# Designing a minibinder for a thioredoxin domain protein

The target is a thioredoxin domain-containing protein from Bacillota. Its site combines an exposed strand edge, a neighbouring helix and nearby loops.

Target sequence: MKKWMTVLLIISVLTLAACSKEPEVNQAENENQEEIMDETTTQESATTSQPEREVIMAPEFTLTSSTGEAISLSDYRGKIVFLNFWTTWCKYCLEEMPDFQEAYEKYGDDLQILLVNVTTDENTDRAGVINWYEQFDYTMPMVLDEDGDVTSQFTIPGYPTTYFIDRDGSVIAYYPGLMSTELIDEAMLEFK

Starting binder, 64 residues: GMFFLKKILEYIRNGQLDEARDFLREKYGDGVSVERNDATHQVYVSVRPDDDPDEEPDIIYFPA

This is the structural model for those sequences.
Amino acid sequence: MKKWMTVLLIISVLTLAACSKEPEVNQAENENQEEIMDETTTQESATTSQPEREVIMAPEFTLTSSTGEAISLSDYRGKIVFLNFWTTWCKYCLEEMPDFQEAYEKYGDDLQILLVNVTTDENTDRAGVINWYEQFDYTMPMVLDEDGDVTSQFTIPGYPTTYFIDRDGSVIAYYPGLMSTELIDEAMLEFK
Amino acid sequence: GMFFLKKILEYIRNGQLDEARDFLREKYGDGVSVERNDATHQVYVSVRPDDDPDEEPDIIYFPA
Repeated sequence: MKKWMTVLLIISVLTLAACSKEPEVNQAENENQEEIMDETTTQESATTSQPEREVIMAPEFTLTSSTGEAISLSDYRGKIVFLNFWTTWCKYCLEEMPDFQEAYEKYGDDLQILLVNVTTDENTDRAGVINWYEQFDYTMPMVLDEDGDVTSQFTIPGYPTTYFIDRDGSVIAYYPGLMSTELIDEAMLEFK
Repeated sequence: GMFFLKKILEYIRNGQLDEARDFLREKYGDGVSVERNDATHQVYVSVRPDDDPDEEPDIIYFPA
């Protein structure tokens, strides 16, 4: 059974990576008319080819977990990390959690899953989120971004969004969609 | 599917978006697009299911 679900939210959060310039538009004419010097209205959606691309590292952070422990993303170097951004009102977030828990148990030493509650987008507070999460028997660590300082460093087009982070902390990709055991297994086969 | 993510990332790091697109189309058909968005510094891969034009495409994002 295929589940193709996409959440399209446009969130313009720039993470630093690098500076690329996209020059602009083709309109040229406004006033100041002297002689016509045609600005090239050439669309410059041309991306300048860079001589080399840097490895993009996931933003570092430390957040307090639902059990009161400080967790830093860098504590997980050596493992593949699924960094998952979620809210309690997000139906697909809840639907995928059993599959994440299954993968968390299955892949043990090779996979870490860290659930990041986007607390600034919740209708409740830290305690309400923890009470909600504790209704389940999940063992995945869950941290809360109560100030939004961590979430603002990631691009999150919608919920759920899962970042796939390599063993060295670099970003492989991110996916704003429902994960399943099948998709997780496919990813882990590639990540070895 | 989630196959090939590291291979696609490698194409992207080498500036080989056309090659990434060709590779994915061979695997998933012509409903694949690969586009760079310079404003957000990312490449996104969009896959539309072959037999359901009403379905939203599945989108995976890569740093660029």

All structures and binding effects described here come from computational prediction, not laboratory measurement.

Initially, the binder's third strand pairs with the target through backbone hydrogen bonding between binder Y61 and target Y174, while its N-terminus and first helix lie against the target's helix. Each mutant is built on the best design so far, called the template. Residues belong to the binder unless identified as the target's.

## The N-terminus and the binder's sheet

Q: Is the interaction with the target likely to be reinforced by M2->R, H41->R and D52->E?

A: Yes, likely reinforced, and this becomes the template. In the second strand, R41 trades histidine's contact with target C19 for a salt bridge to target E54. R2 gives up methionine's broad packing and only grazes target E186, while loop position 52 stays out of contact. The pose shifts, bringing F3 onto target Y175. The new charge pair may help, but no change is tested alone.

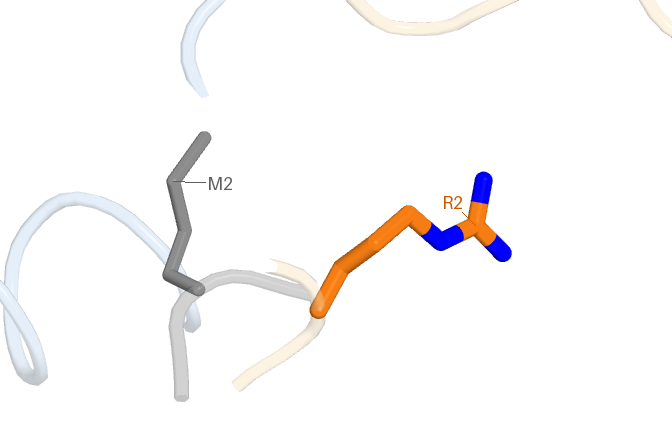
M2->R, with the old side chain gray and the new orange; target residues, blue in close-ups, are too distant to appear here. Here and below, any dashes link polar atoms that lie close in one sampled model; the text follows the consensus of the predictions, so the two can differ.

Q: Were the binder to carry F4->V, K6->R, L9->R and D58->E, how would it fare against the template?

A: Likely far worse. No reliable pose emerges, so only the old contacts offer clues. L9 rests on target I172 and F191, a greasy patch that probably suits arginine poorly, and D58 hydrogen-bonds to target Y175.

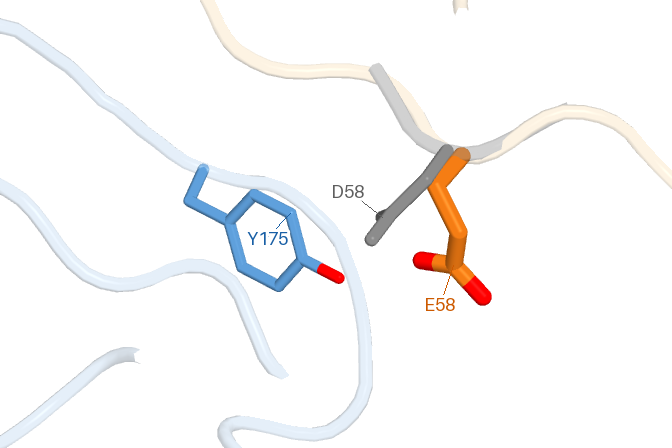
D58->E overlaid on the template's pose, beside target Y175.

Q: Should the mutant with F4->H and E55->A be considered a downgrade?

A: No, it is a large predicted upgrade and the new template. H4 keeps the backbone hydrogen bond to target E186, and loop position 55 has no lasting contact either way. As the pose adjusts, R2 and L5 gain backbone bonds to target E186 and E190 respectively, and L5 reaches target F164. The benefit may therefore be indirect, through better seating of the N-terminus.

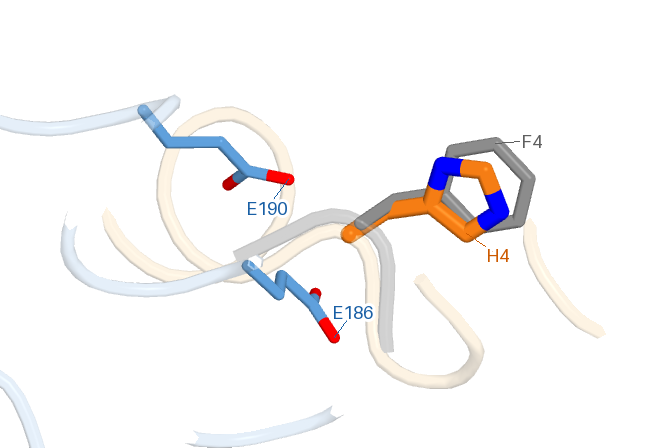
F4->H with target E186 and E190.

## Along the paired strands

Q: How would you characterise the effect of F3->P, I59->V and P63->F on binding?

A: Unfavourable: predicted binding suffers. F63 keeps proline's contacts with target I56 and V171, adds target Y163, A173 and Y174, and pairs backbones with target I172. Position 59 remains peripheral. However, P3 leaves target Y175 and L183 for target E190, and R2 and L5 each lose a backbone bond. These N-terminal losses may outweigh the gains along the strand.

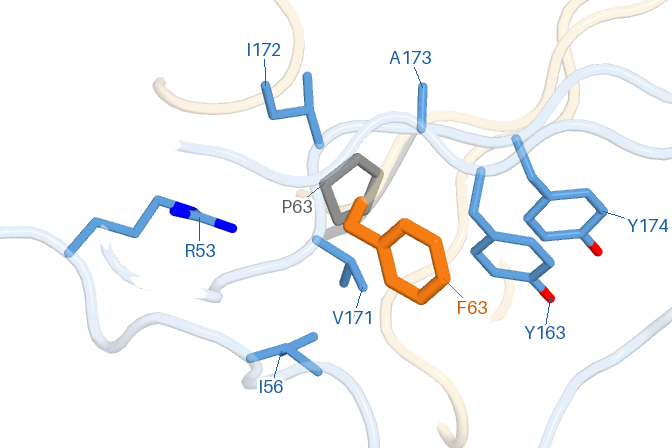
P63->F among target I56, Y163 and V171 through Y174.

Q: Are R13->Q, R36->E and Y61->W likely to reinforce the interaction?

A: No, they likely undermine it. In the first helix, R13's contacts with target E54, V55 and S170 give way to a backbone bond with target R53. E36 gains a salt bridge to that same arginine, and W61 reproduces tyrosine's contacts. A new charge pair does not guarantee a better design.

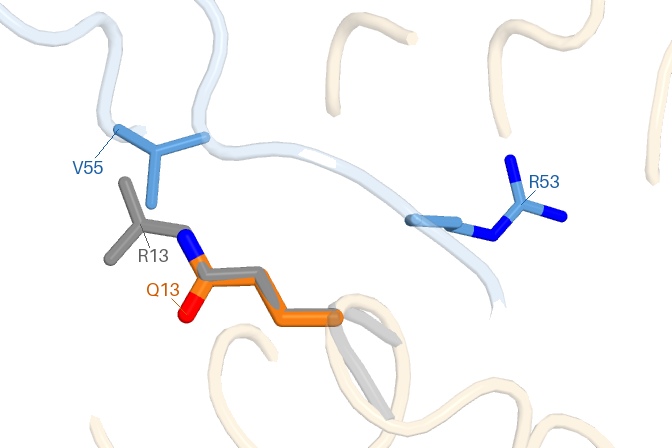
R13->Q near target R53 and V55.

Q: With I59->Y and F62->I, how would the binder compare with the template?

A: Likely much worse. Y59 settles against target P176, but I62 only brushes target A173, where phenylalanine packs. The binder shifts, and L5 loses its hold on target F164 and E190, suggesting that strand changes can unsettle the helix too.

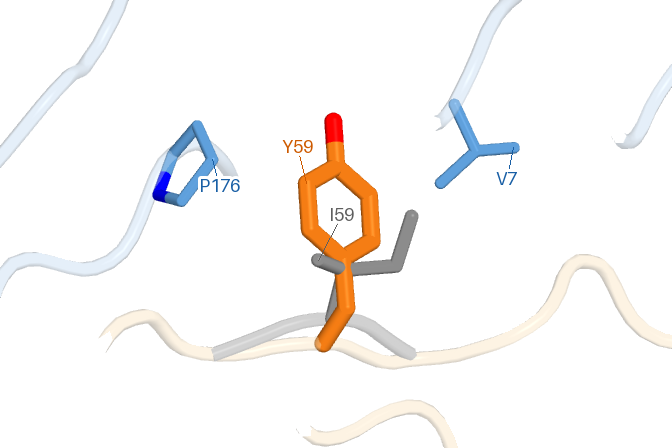
I59->Y with target V7 and P176.

## The first helix and the adjoining strands

Q: Is the mutant carrying L5->V, L9->S and Y61->N a downgrade?

A: Yes, a large predicted downgrade. V5 retains packing with target F191 but loses it with target F164, E186 and A187. S9 swaps nonpolar packing for a hydrogen bond to the backbone of target I172. N61 preserves strand pairing but loses target P176. These smaller side chains probably cover too little hydrophobic surface.

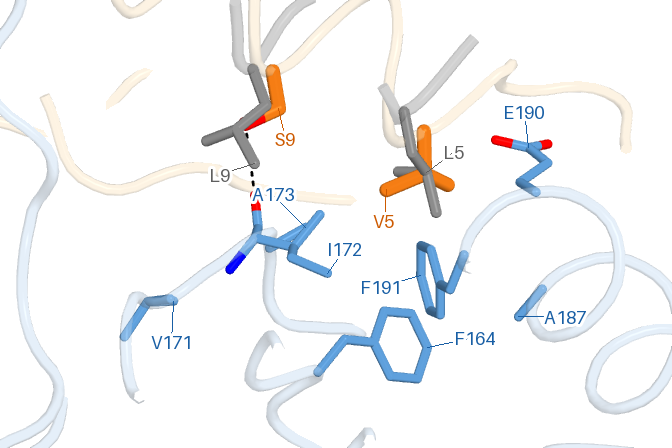
L5->V and L9->S facing target F164, I172, A187, E190 and F191.

Q: What effect do R41->Y and F62->Y have on binding?

A: A very unfavourable one, as modelled. Y41 loses arginine's light contact with target E54 and I56, while Y62 still lies on target A173. The pose moves, separating L5 from target E186 and L9 from target F191. The local contacts alone hardly explain so large a drop.

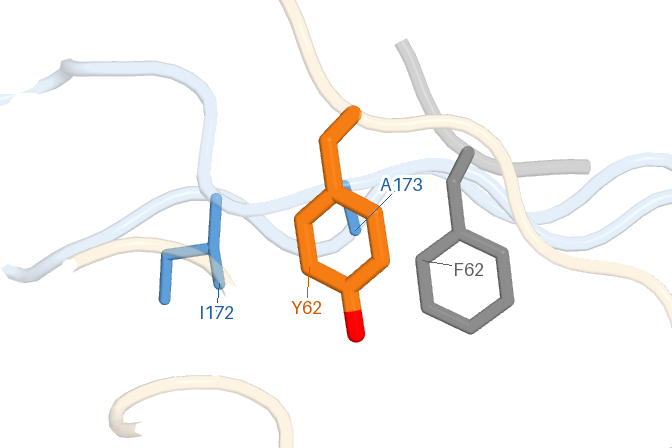
F62->Y beside target I172 and A173.

Q: Is the interaction likely to be strengthened by R41->I and Y61->W?

A: No, likely weakened. I41 makes no lasting contact, and W61 meets target Y174 and P176 just as tyrosine does. The larger ring finds no new partner, while removing the positive charge near target E54 may carry a cost.

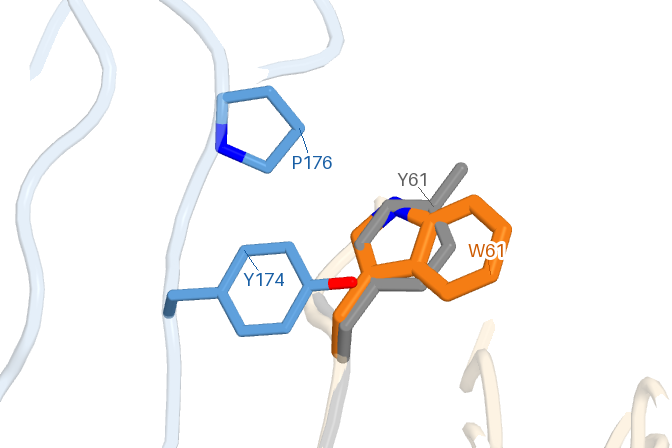
Y61->W against target Y174 and P176.

## Facing the target's helix

Q: Were the binder to carry G1->N, K6->F, Q16->R and I60->F, how would it fare?

A: Likely far worse than the template. F6 spreads across the target's helix but loses lysine's backbone bond to target E190. F60 exchanges target A173 for target L183, and N1 and R16 make no stable contact. In the shifted pose, R2, F3 and L5 all lose contacts, so the added rings may displace existing anchors.

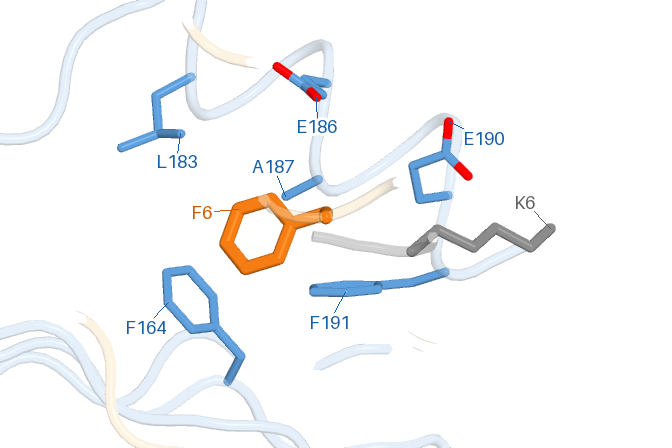
K6->F with target F164, L183, E186, A187, E190 and F191.

Q: Should R2->H, K6->V and Q16->V together count as a downgrade?

A: Yes, a steep one is predicted. The binder adopts a different pose, without the backbone bonds from positions 2 and 6 to target E186 and E190. V6 touches target L189 and E190, and position 16 stays free. Valine's poor fit in helices may contribute.

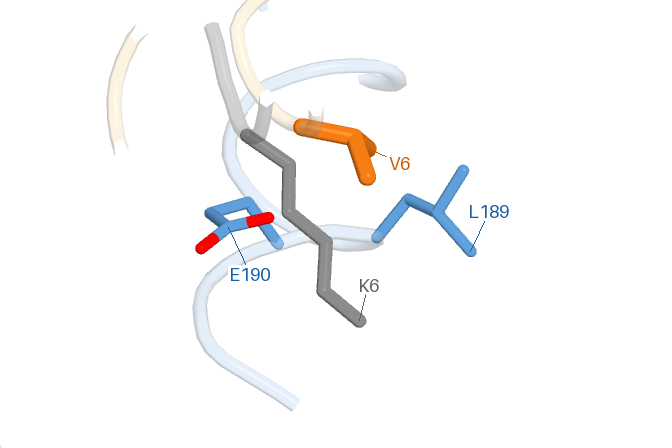
K6->V beside target L189 and E190.

Q: How do F3->H and D22->L affect binding?

A: Very unfavourably, according to the prediction, which finds no dependable pose. In the template, F3 lies on target Y175 and L183, a surface that may prefer phenylalanine to the more polar histidine. D22 makes no target contact, but replacing it could affect the binder's second helix.

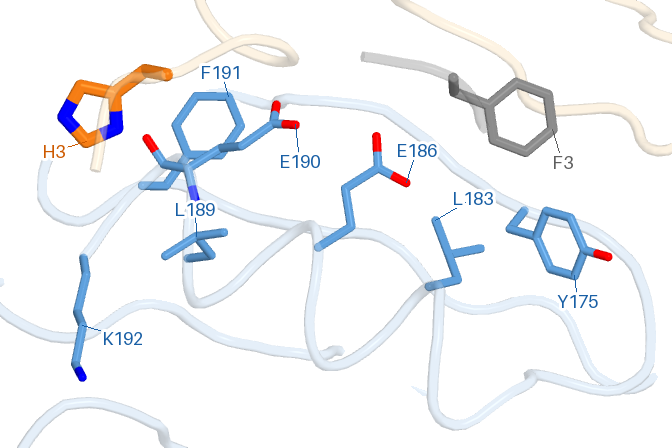
F3->H overlaid on the template's pose, near target Y175, L183, E186 and E190.

## The third strand and the chain ends

Q: Are P63->W and A64->I likely to reinforce the interaction?

A: No, they likely undermine it severely. W63 packs more widely than proline and pairs with the backbone of target I172, while position 64 remains marginal. But the pose shifts, R2 loses its bond to target E186, and L5 loses target F164 and its bond to target E190. Added bulk here may disturb the other end of the interface.

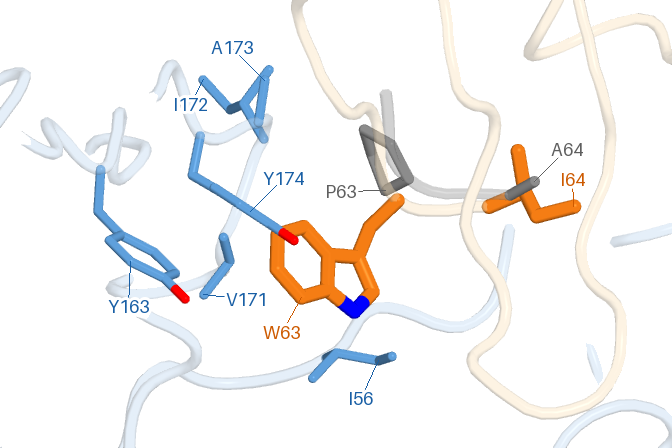
P63->W and A64->I with target I56, Y163 and V171 through Y174.

Q: How would a binder with K6->Y, R25->I, I60->M and F62->V fare against the template?

A: Likely far worse. Its placement is too uncertain to assign contacts. Three interface residues change together: K6 on target E190 and F191, I60 on target A173 and Y175, and F62 on target A173. Both helix and strand may be disturbed, though the cause cannot be isolated.

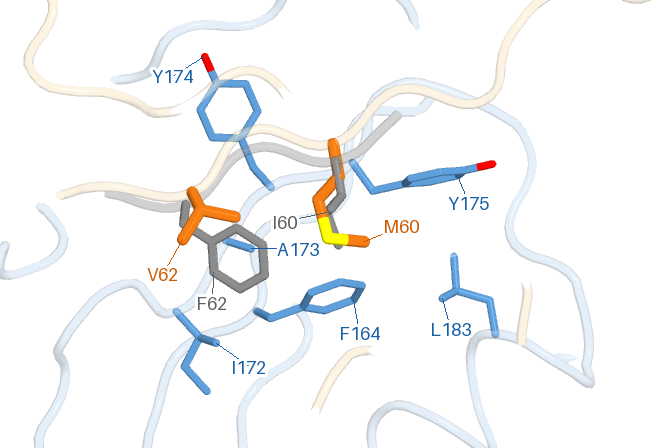
I60->M and F62->V near target F164, I172 through Y175, and L183.

Q: Is the mutant with G1->I and D30->Q a step down?

A: Yes, a large one in the prediction. I1 gains packing on target L183 and a backbone bond to target E186, but F3 loses the former, and H4 and L5 lose their bonds to the latter. Position 30 remains out of contact. The new terminus appears to compete with its neighbours.

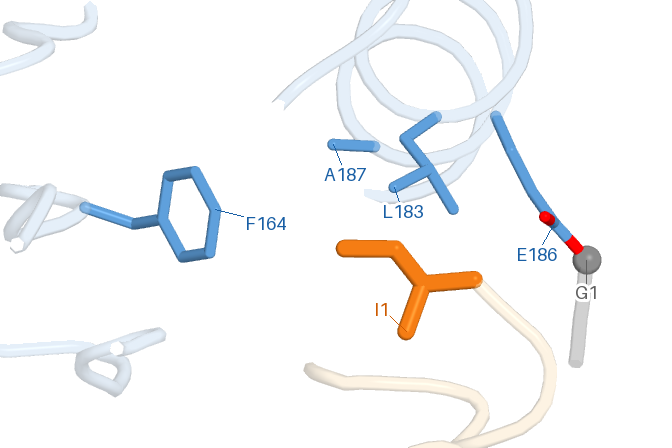
G1->I with target F164, L183, E186 and A187.

Q: What is the effect of R25->M, I60->L and A64->E?

A: Unfavourable: expected binding suffers greatly. E64 forms a salt bridge with target R53, and position 25 stays off the interface. L60 keeps target Y175 but trades target A173 for target L183, while F3 and D58 both lose target Y175. Isoleucine's branching, well suited to strands, may help organise this patch.

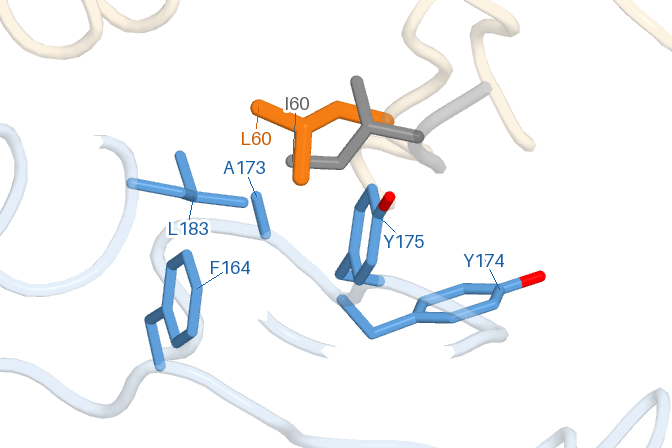
I60->L among target F164, A173, Y174, Y175 and L183.

Q: Is the interaction likely to be reinforced by G1->V, D30->N, I59->V and P63->F?

A: Yes, likely reinforced, and all four changes enter the template. F63 again extends packing to target Y163 and I172 through Y174, and pairs backbones with target I172. V1 and N30 make no lasting contact, and V59 stays peripheral. R41 gains contacts with target E54 and I56, although F3, L5 and K6 shed some packing. The earlier mutant with V59 and F63 also carries P3, so retaining F3 may let the strand's gains count, but V1 and N30 could matter too.

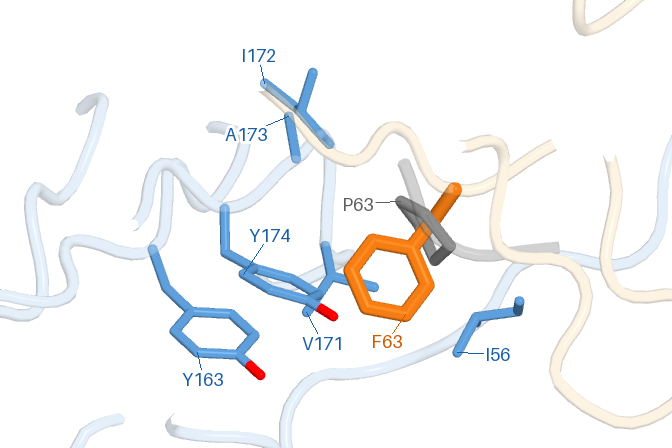
P63->F against target I56, Y163 and V171 through Y174.

## The first helix's contact face

Q: Were the binder to carry L5->S, L9->I, R13->F and A64->L, how would it fare?

A: Likely far worse than the template, with no trustworthy pose. Serine probably cannot replace L5's packing on target L183, E186, A187 and F191. The changes also put at risk L9's contact with target I172 and R13's hydrogen bond to the backbone of target V171.

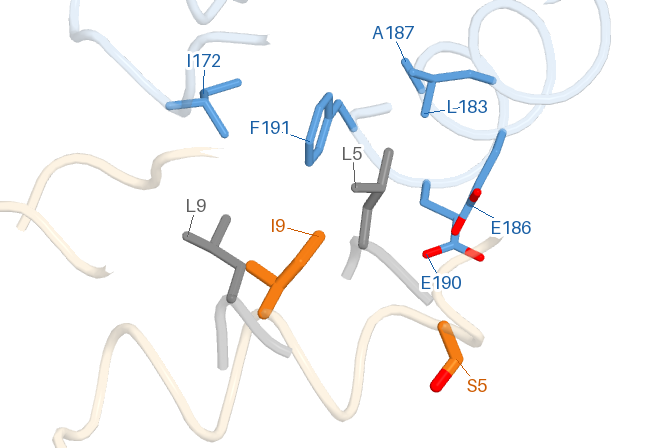
L5->S and L9->I overlaid on the template's pose, with target I172, L183, E186, A187, E190 and F191.

## What this target wants

The best design carries G1->V, M2->R, F4->H, D30->N, H41->R, D52->E, E55->A, I59->V and P63->F. It is predicted to bind far better than the start, with a confidently modelled interface.

Final sequence: VRFHLKKILEYIRNGQLDEARDFLREKYGNGVSVERNDATRQVYVSVRPDDEPDAEPDVIYFFA

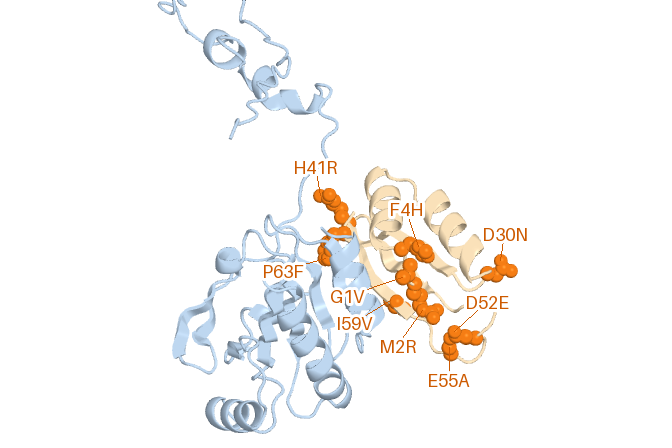
The final complex, with the target pale blue, the binder pale orange and side chains that differ from the start as orange spheres.

The predictions favour two anchoring regions. At the start of the first helix, the backbone of positions 4 to 6 bonds to target E186 and E190, supported by hydrophobic F3, L5 and L9, with histidine at 4 and lysine at 6. Along the third strand, Y61 and F63 pair with target Y174 and I172 while supplying aromatic packing, and I60 and F62 cover target A173. Around these anchors, polar R13, R41, Q42 and D58 provide hydrogen bonds.

The predictions disfavour mutants that shrink the helix leucines or make them polar, replace F3, K6, I60 or F62, or add bulk at the expense of N-terminal backbone bonds. Because every mutant combines changes, these preferences remain inferences, but they point toward keeping both anchoring regions seated together.